Substitutions in a minibinder against a MaoC-like domain

The starting design is a 70-residue minibinder that lies across a helical face of a MaoC-like domain-containing protein from Sphingomonadales and pairs with one of its strands. All structures and effects on binding here are computational predictions, with no experimental measurements behind them.

Target sequence: MGEDPSWKLNDVSASEMVFWADLLDDPNPIHSDPEAARRLGFGNRTVNPGPVNLAYVLNLVAQEFGGTTPSRITARFLGNVMAGDDVTATLVEHTDSGGSAVLSRNGDEVVLQADFTMPEDPAS

Starting binder: LKRLIEGGRVLFESVSRDKDGNKVILARFARSPDEKDPDLWQPVEMRYIKDPDDPNVVTVEFTPLRPPRR

This is the structural model for those sequences.
Amino acid sequence: MGEDPSWKLNDVSASEMVFWADLLDDPNPIHSDPEAARRLGFGNRTVNPGPVNLAYVLNLVAQEFGGTTPSRITARFLGNVMAGDDVTATLVEHTDSGGSAVLSRNGDEVVLQADFTMPEDPAS
Amino acid sequence: LKRLIEGGRVLFESVSRDKDGNKVILARFARSPDEKDPDLWQPVEMRYIKDPDDPNVVTVEFTPLRPPRR
Repeated sequence: MGEDPSWKLNDVSASEMVFWADLLDDPNPIHSDPEAARRLGFGNRTVNPGPVNLAYVLNLVAQEFGGTTPSRITARFLGNVMAGDDVTATLVEHTDSGGSAVLSRNGDEVVLQADFTMPEDPAS
Repeated sequence: LKRLIEGGRVLFESVSRDKDGNKVILARFARSPDEKDPDLWQPVEMRYIKDPDDPNVVTVEFTPLRPPRR
């Protein structure tokens, strides 16, 4: 009964989403205005920018592969993270040269799936 | 303008776009949990390339900038 490695963040911050949208040059009002998010069907809670959701997965990869960044990651955005959500990044496969991870919200809902390749580290 | 992603292992320093309009993030990654100074972290460029056939898919290419080892 092994547990896959994971990284967790509770209560994703609405105020952080505003900062991230500004830094990422993403003017979509769903990141800062709950009414805009509600009108688009996400409830009265702002929506986290996609690159930040992926960065939660990168925190997991950094945790598990310390000192080495991926060379490439392919992410499929399957759903959204909203303000107040709890998120968990989980390493679901570890291969010789990479792996796969998912980001889940509030338990079991997978919102992002990522496949990544680590650089080969020849003997030096 | 820089911001640490929660969890403390990834920092985004800046965002730009390449000539094709792809978002490029200059980031730093902690080499170990003991490395507290982000100036010593591994700098990388993260290029976000949208999949031409699926708008829900992005490929991120990482290009490490070559720092001296310390």

The binder's fourth strand makes backbone hydrogen bonds from V58, V60 and F62 to target A75, I73 and S71. Its sheet covers a largely nonpolar surface, with F12 on target W20 and A55, Y48 on target P51, and F29 on target L58. Its N-terminal loop runs past target F19, W20 and A62. Each trial is made on the parent, meaning the best design so far, and compared with it.

Trial 1 is R3S/E61D. Binder R3 forms a salt bridge with target E16 and rests on F19 and W20, while binder E61 pairs with target R72. The ranking is about the same, so the parent stays. Serine only grazes target W20, and aspartate keeps the bridge to R72. The arginine's contacts seem to be dispensable.

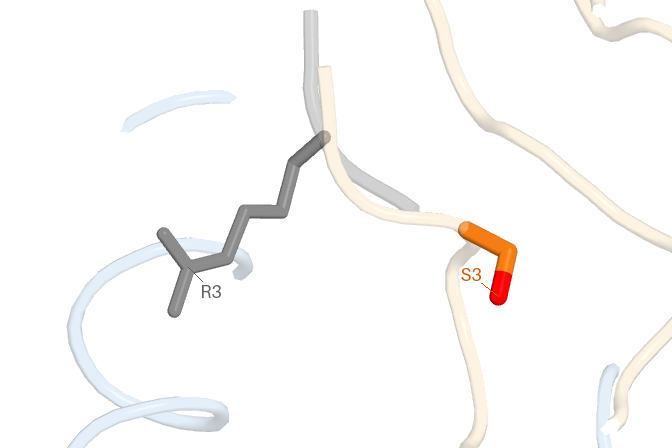
R3S, with the old binder laid onto the new pose, the old side chain gray and the new one orange; target residues, blue in these close-ups, are too distant to be drawn here. Only one of the repeated predictions is pictured each time, with dashes for its possible hydrogen bonds; some don't hold up in repeat predictions, and the text doesn't count them.

Trial 2 tests E6P/R9W in the N-terminal loop. Binder E6 touches target L9 and sits near the like charge of E16, and binder R9 lies on target A62, hydrogen bonding to its backbone. The pair is computed to be favorable and becomes the parent. P6 keeps the contact with target L9 and gains a backbone hydrogen bond to N59, while W9 spreads over target N59, A62, Q63 and G67. Relief of charge repulsion, a stiffer loop and the broad indole could each contribute.

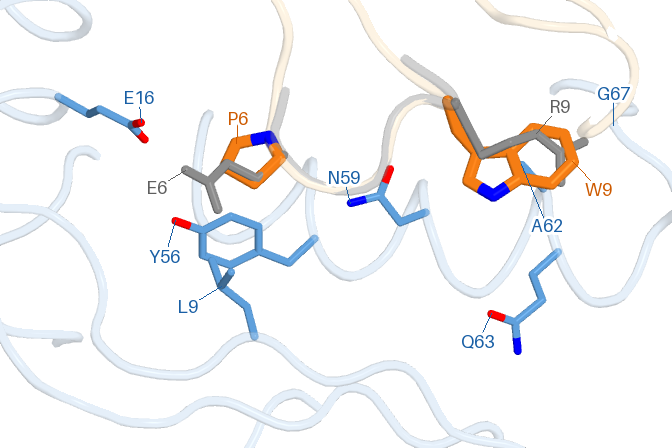
E6P/R9W, with target L9, E16, N59, A62, Q63 and G67.

Trial 3 makes R3K/F62M. In this parent, binder R3 lies on target F19 and W20, and F62 covers target L58 and the stretch from T69 to I73. The score hardly moves, and neither substitution is kept. Lysine holds the same contacts and adds a salt bridge to target E16. Methionine gives up target R72 and I73 but retains the backbone bond to S71, so a flexible nonpolar chain may suffice there.

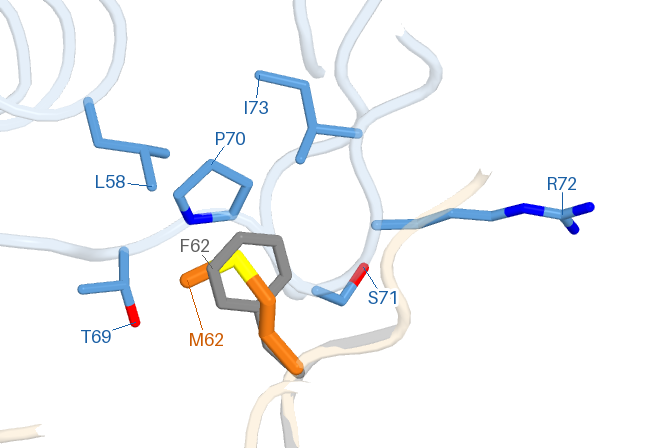
F62M, with target L58 and T69 through I73.

Trial 4 combines I5V/V60I. Binder I5 nestles against target W20, A55 and Y56, and V60 bonds through its backbone to target I73. The result ranks level with the parent, which stays. V5 touches the same residues, and I60 adds side-chain contact with target L54 and I73. Both swaps preserve a nonpolar, beta-branched shape, which probably explains the tolerance.

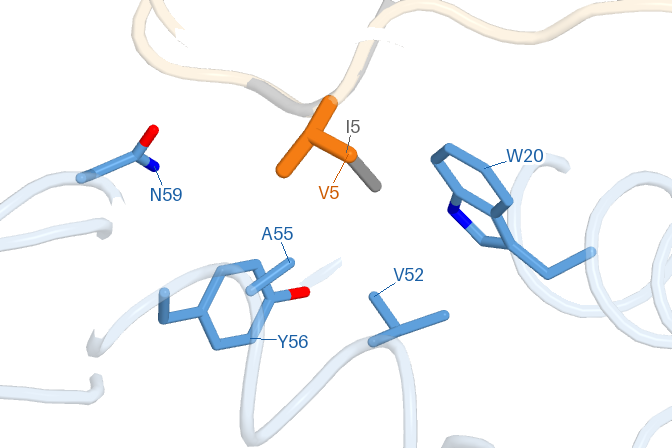
I5V, with target W20, V52, A55, Y56 and N59.

Trial 5 tries F29L/E61I. Binder F29 sits on target L58 and T69, and E61 now leans on target R72 without a salt bridge. The pair is computed to be neutral and is set aside. Each new side chain keeps its predecessor's partners, suggesting that neither the ring at 29 nor the charge at 61 is essential.

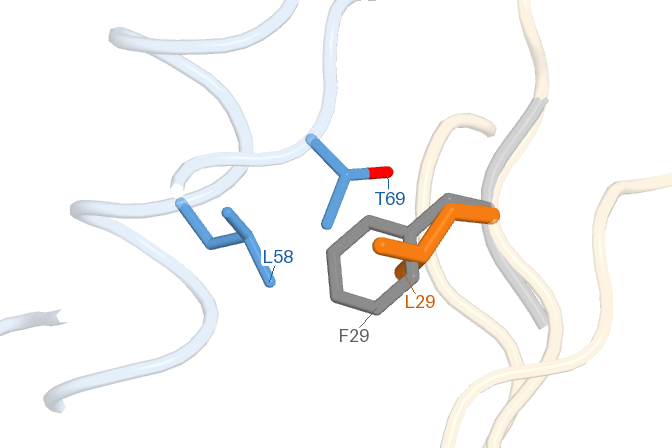
F29L, with target L58 and T69.

Trial 6 introduces F12K/V60N. Binder F12 fits among target W20, L24, P51 and A55, while V60 takes part in the strand pairing at target I73. This design ranks far worse and is dropped. K12 leaves that patch for target L23, and binder W9 loses target N59 and A62. N60 keeps the backbone bond but sets a polar amide against target L54 and I73. Both substitutions plausibly spoil nonpolar packing, and their shares cannot be separated.

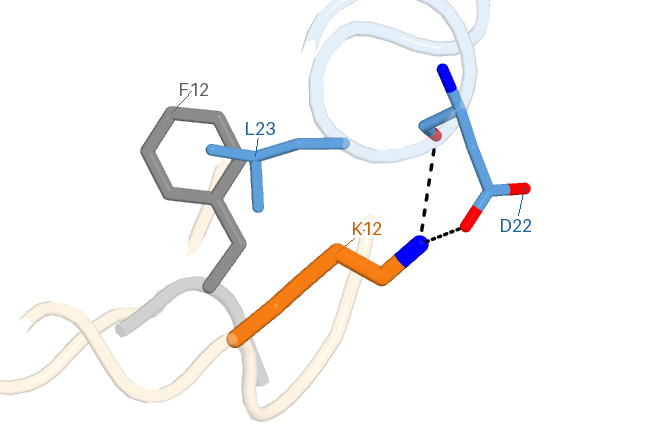
F12K, with the old binder laid onto the new pose, beside target D22 and L23.

Trial 7 is L4V/Y48W. Binder L4 only brushes target W20, and Y48, on the third strand, rests on target P51. The variant is superior by the score and takes over as parent. V4 remains marginal, but W48 reaches target L54 and F77 as well as P51. Binder I5 and F12 also pick up target V52. The larger ring likely fills the nonpolar space between the target's helix and strand, although it is not tested alone.

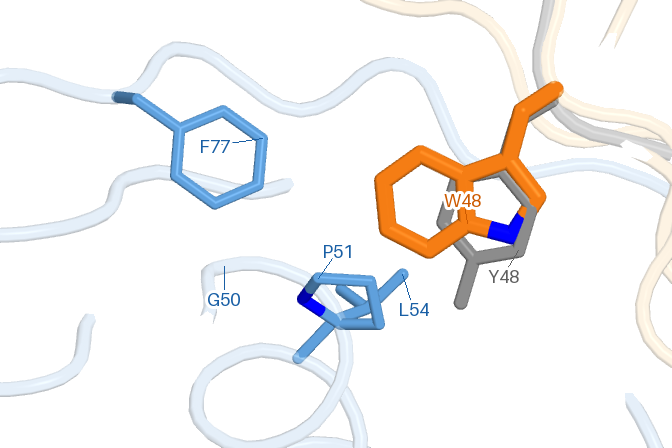
Y48W, with target G50, P51, L54 and F77.

Trial 8 pairs R31N/V60F. Binder R31 skims target G66 and G67, and V60 has its backbone bond to target I73. The change is computed to be unfavorable, so the parent stands. N31 is just as peripheral. F60 presses on target L54 and F77, and binder W48 loses both, which suggests that the two rings compete for one space.

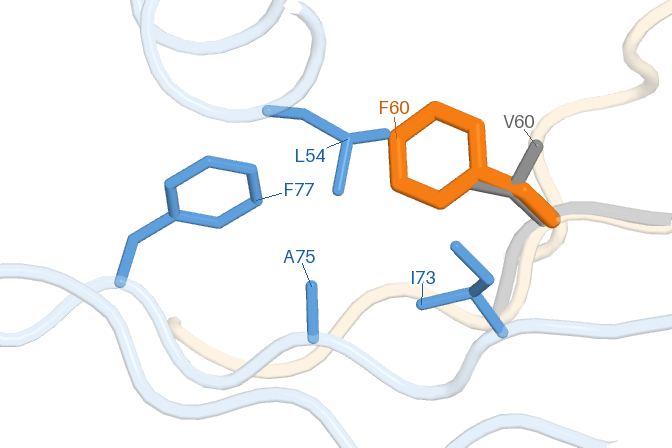
V60F, with target L54, I73, A75 and F77.

Trial 9 makes V15F/N56G. Binder V15 touches target L24, and N56 shares a backbone hydrogen bond with target F77. The design ranks much like the parent and is not carried forward. F15 extends to target D25, an acidic neighbor that probably offers a phenyl ring little. G56 keeps the bond, which needs no side chain.

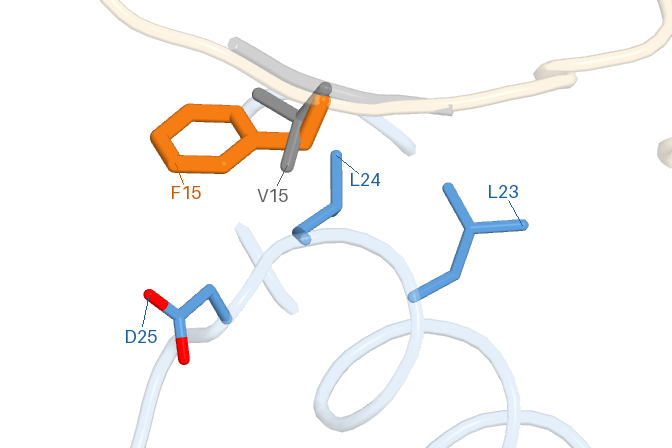
V15F, with target L23, L24 and D25.

Trial 10 tests F12Y/P64S. Binder F12 now contacts target P51, V52 and A55, while P64 has no lasting contact. The score is essentially unchanged, as is the parent. Y12 stays on target P51 and A55 and hydrogen bonds to the backbone of P51, and S64 remains off the interface. The hydroxyl is perhaps tolerated because it finds a partner while the ring stays packed.

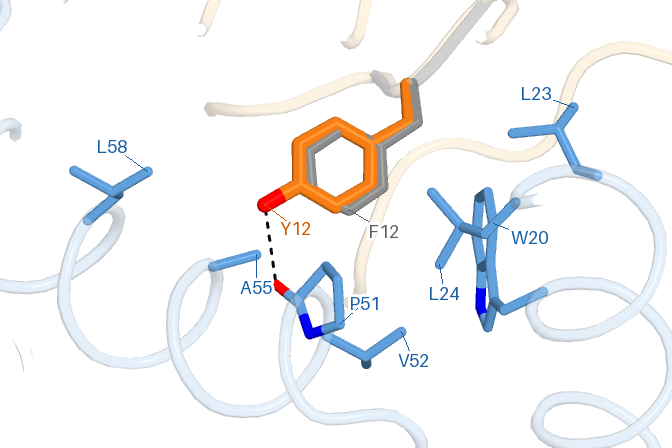
F12Y, with target W20, L24, P51, V52 and A55.

Trial 11 tries V4N/A30W. Binder V4 and A30 are both at the fringe, just reaching target W20 and G67 respectively. The pair is inferior by the score and is discarded. The replacements touch the target just as lightly. Binder F62 loses target T69 while V10 and M46 gain target L58, so the contacts offer no clear explanation.

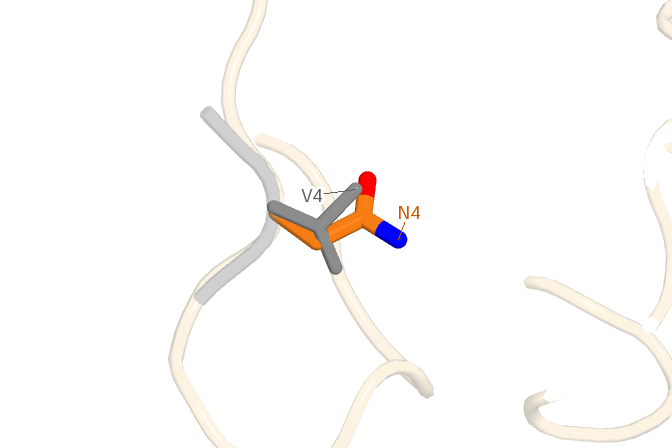
V4N, with no target residue near enough to draw.

Trial 12 introduces I5L/V60M. Binder I5 sits among target W20, V52, A55 and Y56, and V60 pairs with target I73. The design ranks worse, leaving the parent in place. L5 loses target A55 and Y56. M60 keeps the backbone bond and reaches target L54, but neighboring binder T59 loses its hydrogen bond to target T74. Both substitutions remove beta branching, so shape may matter as well as hydrophobicity at one or both sites.

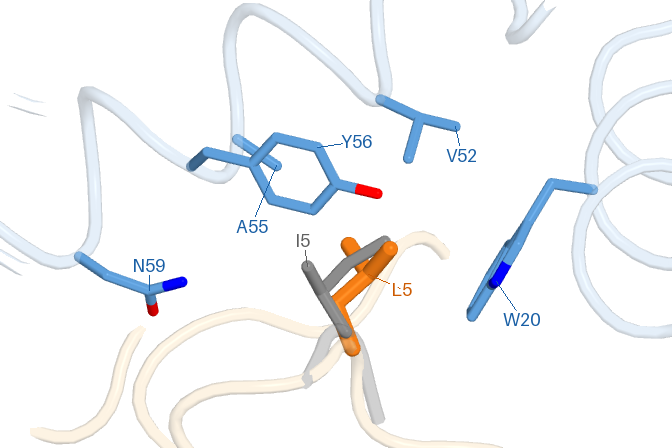
I5L, with target W20, V52, A55, Y56 and N59.

Trial 13 combines V44L/N56G. Binder V44 scarcely reaches target T69, and N56 bonds to the backbone of target F77. The effect is computed to be negligible, and the parent is retained. L44 settles on target T69 as binder F62 loses it, apparently an even trade. G56 again preserves the backbone bond.

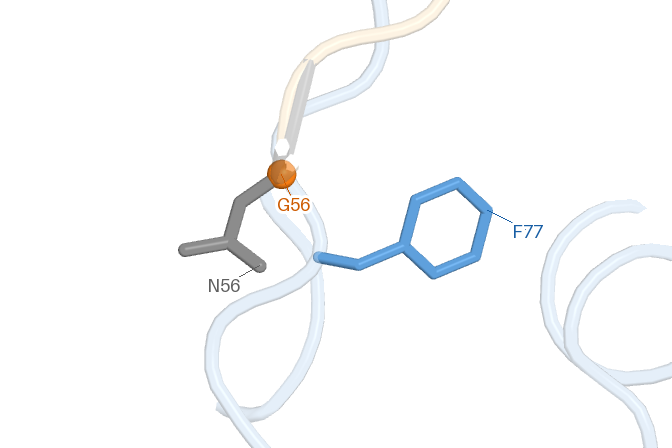
N56G, with target F77.

Trial 14 is I5R/R31S. Binder I5 occupies the patch of target W20, V52, A55 and Y56, and R31 grazes target G66 and G67. This pair is computed to be unfavorable and is not kept. R5 is left with a glancing touch on target W20, binder R3 loses target F19 and W20, and S31 stays marginal. A charged side chain abandoning a nonpolar patch is the likely cause, though a cost from replacing R31 cannot be excluded.

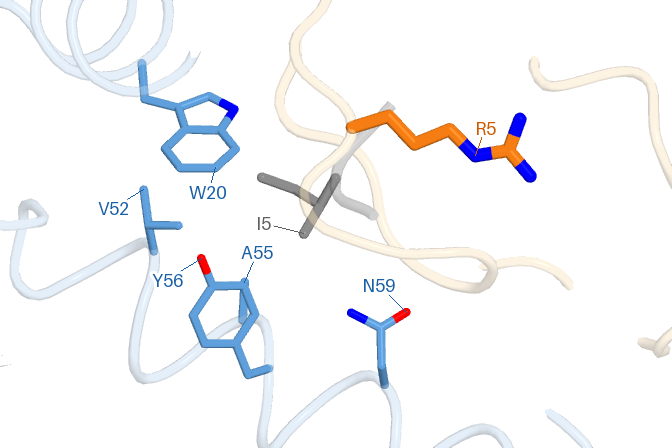
I5R, with target W20, V52, A55, Y56 and N59.

Trial 15 makes F12Q/E13S. Binder F12 rests on target P51, V52 and A55, and E13 is barely within reach of target L23. By the score the variant is inferior, so the parent stays. S13 changes little, but Q12 holds no stable contact, and binder W9 loses target Q63 and G67. Read alongside the lysine and tyrosine variants, this suggests that an aromatic ring at 12 fills the patch and helps seat the loop.

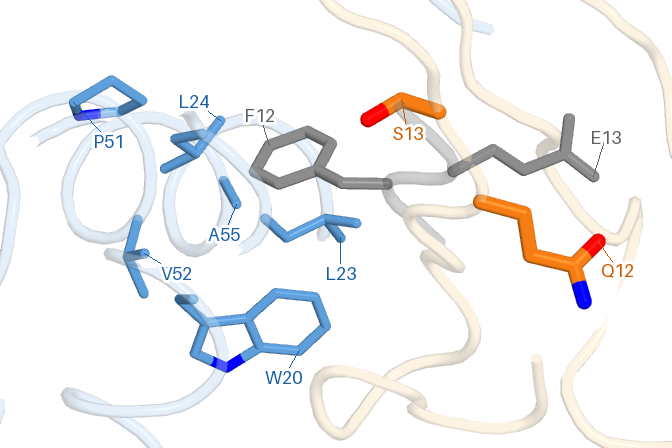
F12Q/E13S, with target W20, L23, L24, P51, V52 and A55.

Trial 16 tests L1G/G7I. Binder L1 makes no sustained contact, and G7 lightly touches target W7 and N59. The design ranks better and becomes the parent. G1 stays clear of the target, while I7 settles on target W20, V52, A55 and Y56 and makes a backbone hydrogen bond to N59. Binder I5 gives up target V52 and A55, moving to E16 and F19 and gaining a backbone bond to W20. The gain probably comes from the loop now placing both isoleucines on the target, though L1G is not tested separately.

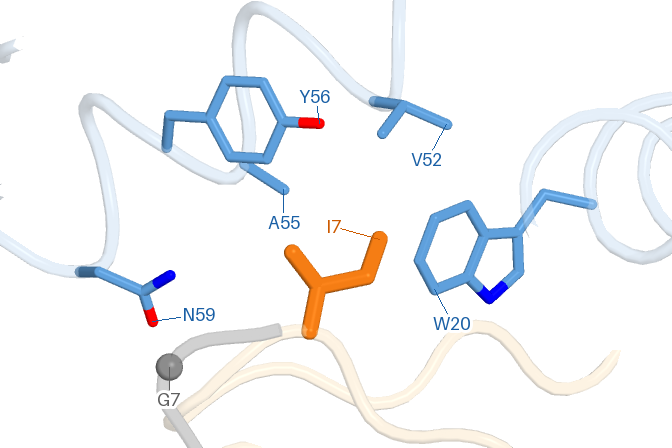
G7I, with the old binder laid onto the new pose, among target W20, V52, A55, Y56 and N59.

The best design overall carries L1G/L4V/E6P/G7I/R9W/Y48W. It ranks far better than the start, and its interface is predicted with confidence.

Final binder: GKRVIPIGWVLFESVSRDKDGNKVILARFARSPDEKDPDLWQPVEMRWIKDPDDPNVVTVEFTPLRPPRR

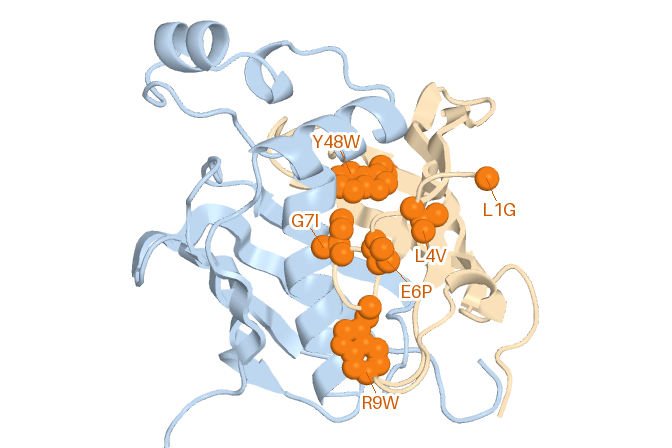
The whole final complex, with the target pale blue, the binder pale orange and the side chains that differ from the start as orange spheres.

For this target, the predictions favor a binder that pairs with the S71 to F77 strand and covers the adjoining helices with well-fitted nonpolar side chains. Target W20, V52, A55 and Y56 suit a beta-branched residue, supplied first by binder I5 and finally by I7. The favored loop also has proline at 6 and tryptophan at 9, the latter over target N59, A62 and Q63. Binder position 12 prefers phenylalanine or tyrosine against target P51 and A55, and position 48 suits tryptophan reaching target L54 and F77. Position 60 does best with valine or isoleucine, while 29 and 62 accept leucine and methionine respectively near target L58.

The predictions argue against lysine or glutamine at binder position 12, arginine or leucine at 5, and a polar, bulky or unbranched residue at 60, with the caveat that each was tested alongside another substitution. The salt bridges from binder positions 3 and 61 appear to add little to predicted binding, and extra contact at 15 or 44 brings no computed gain.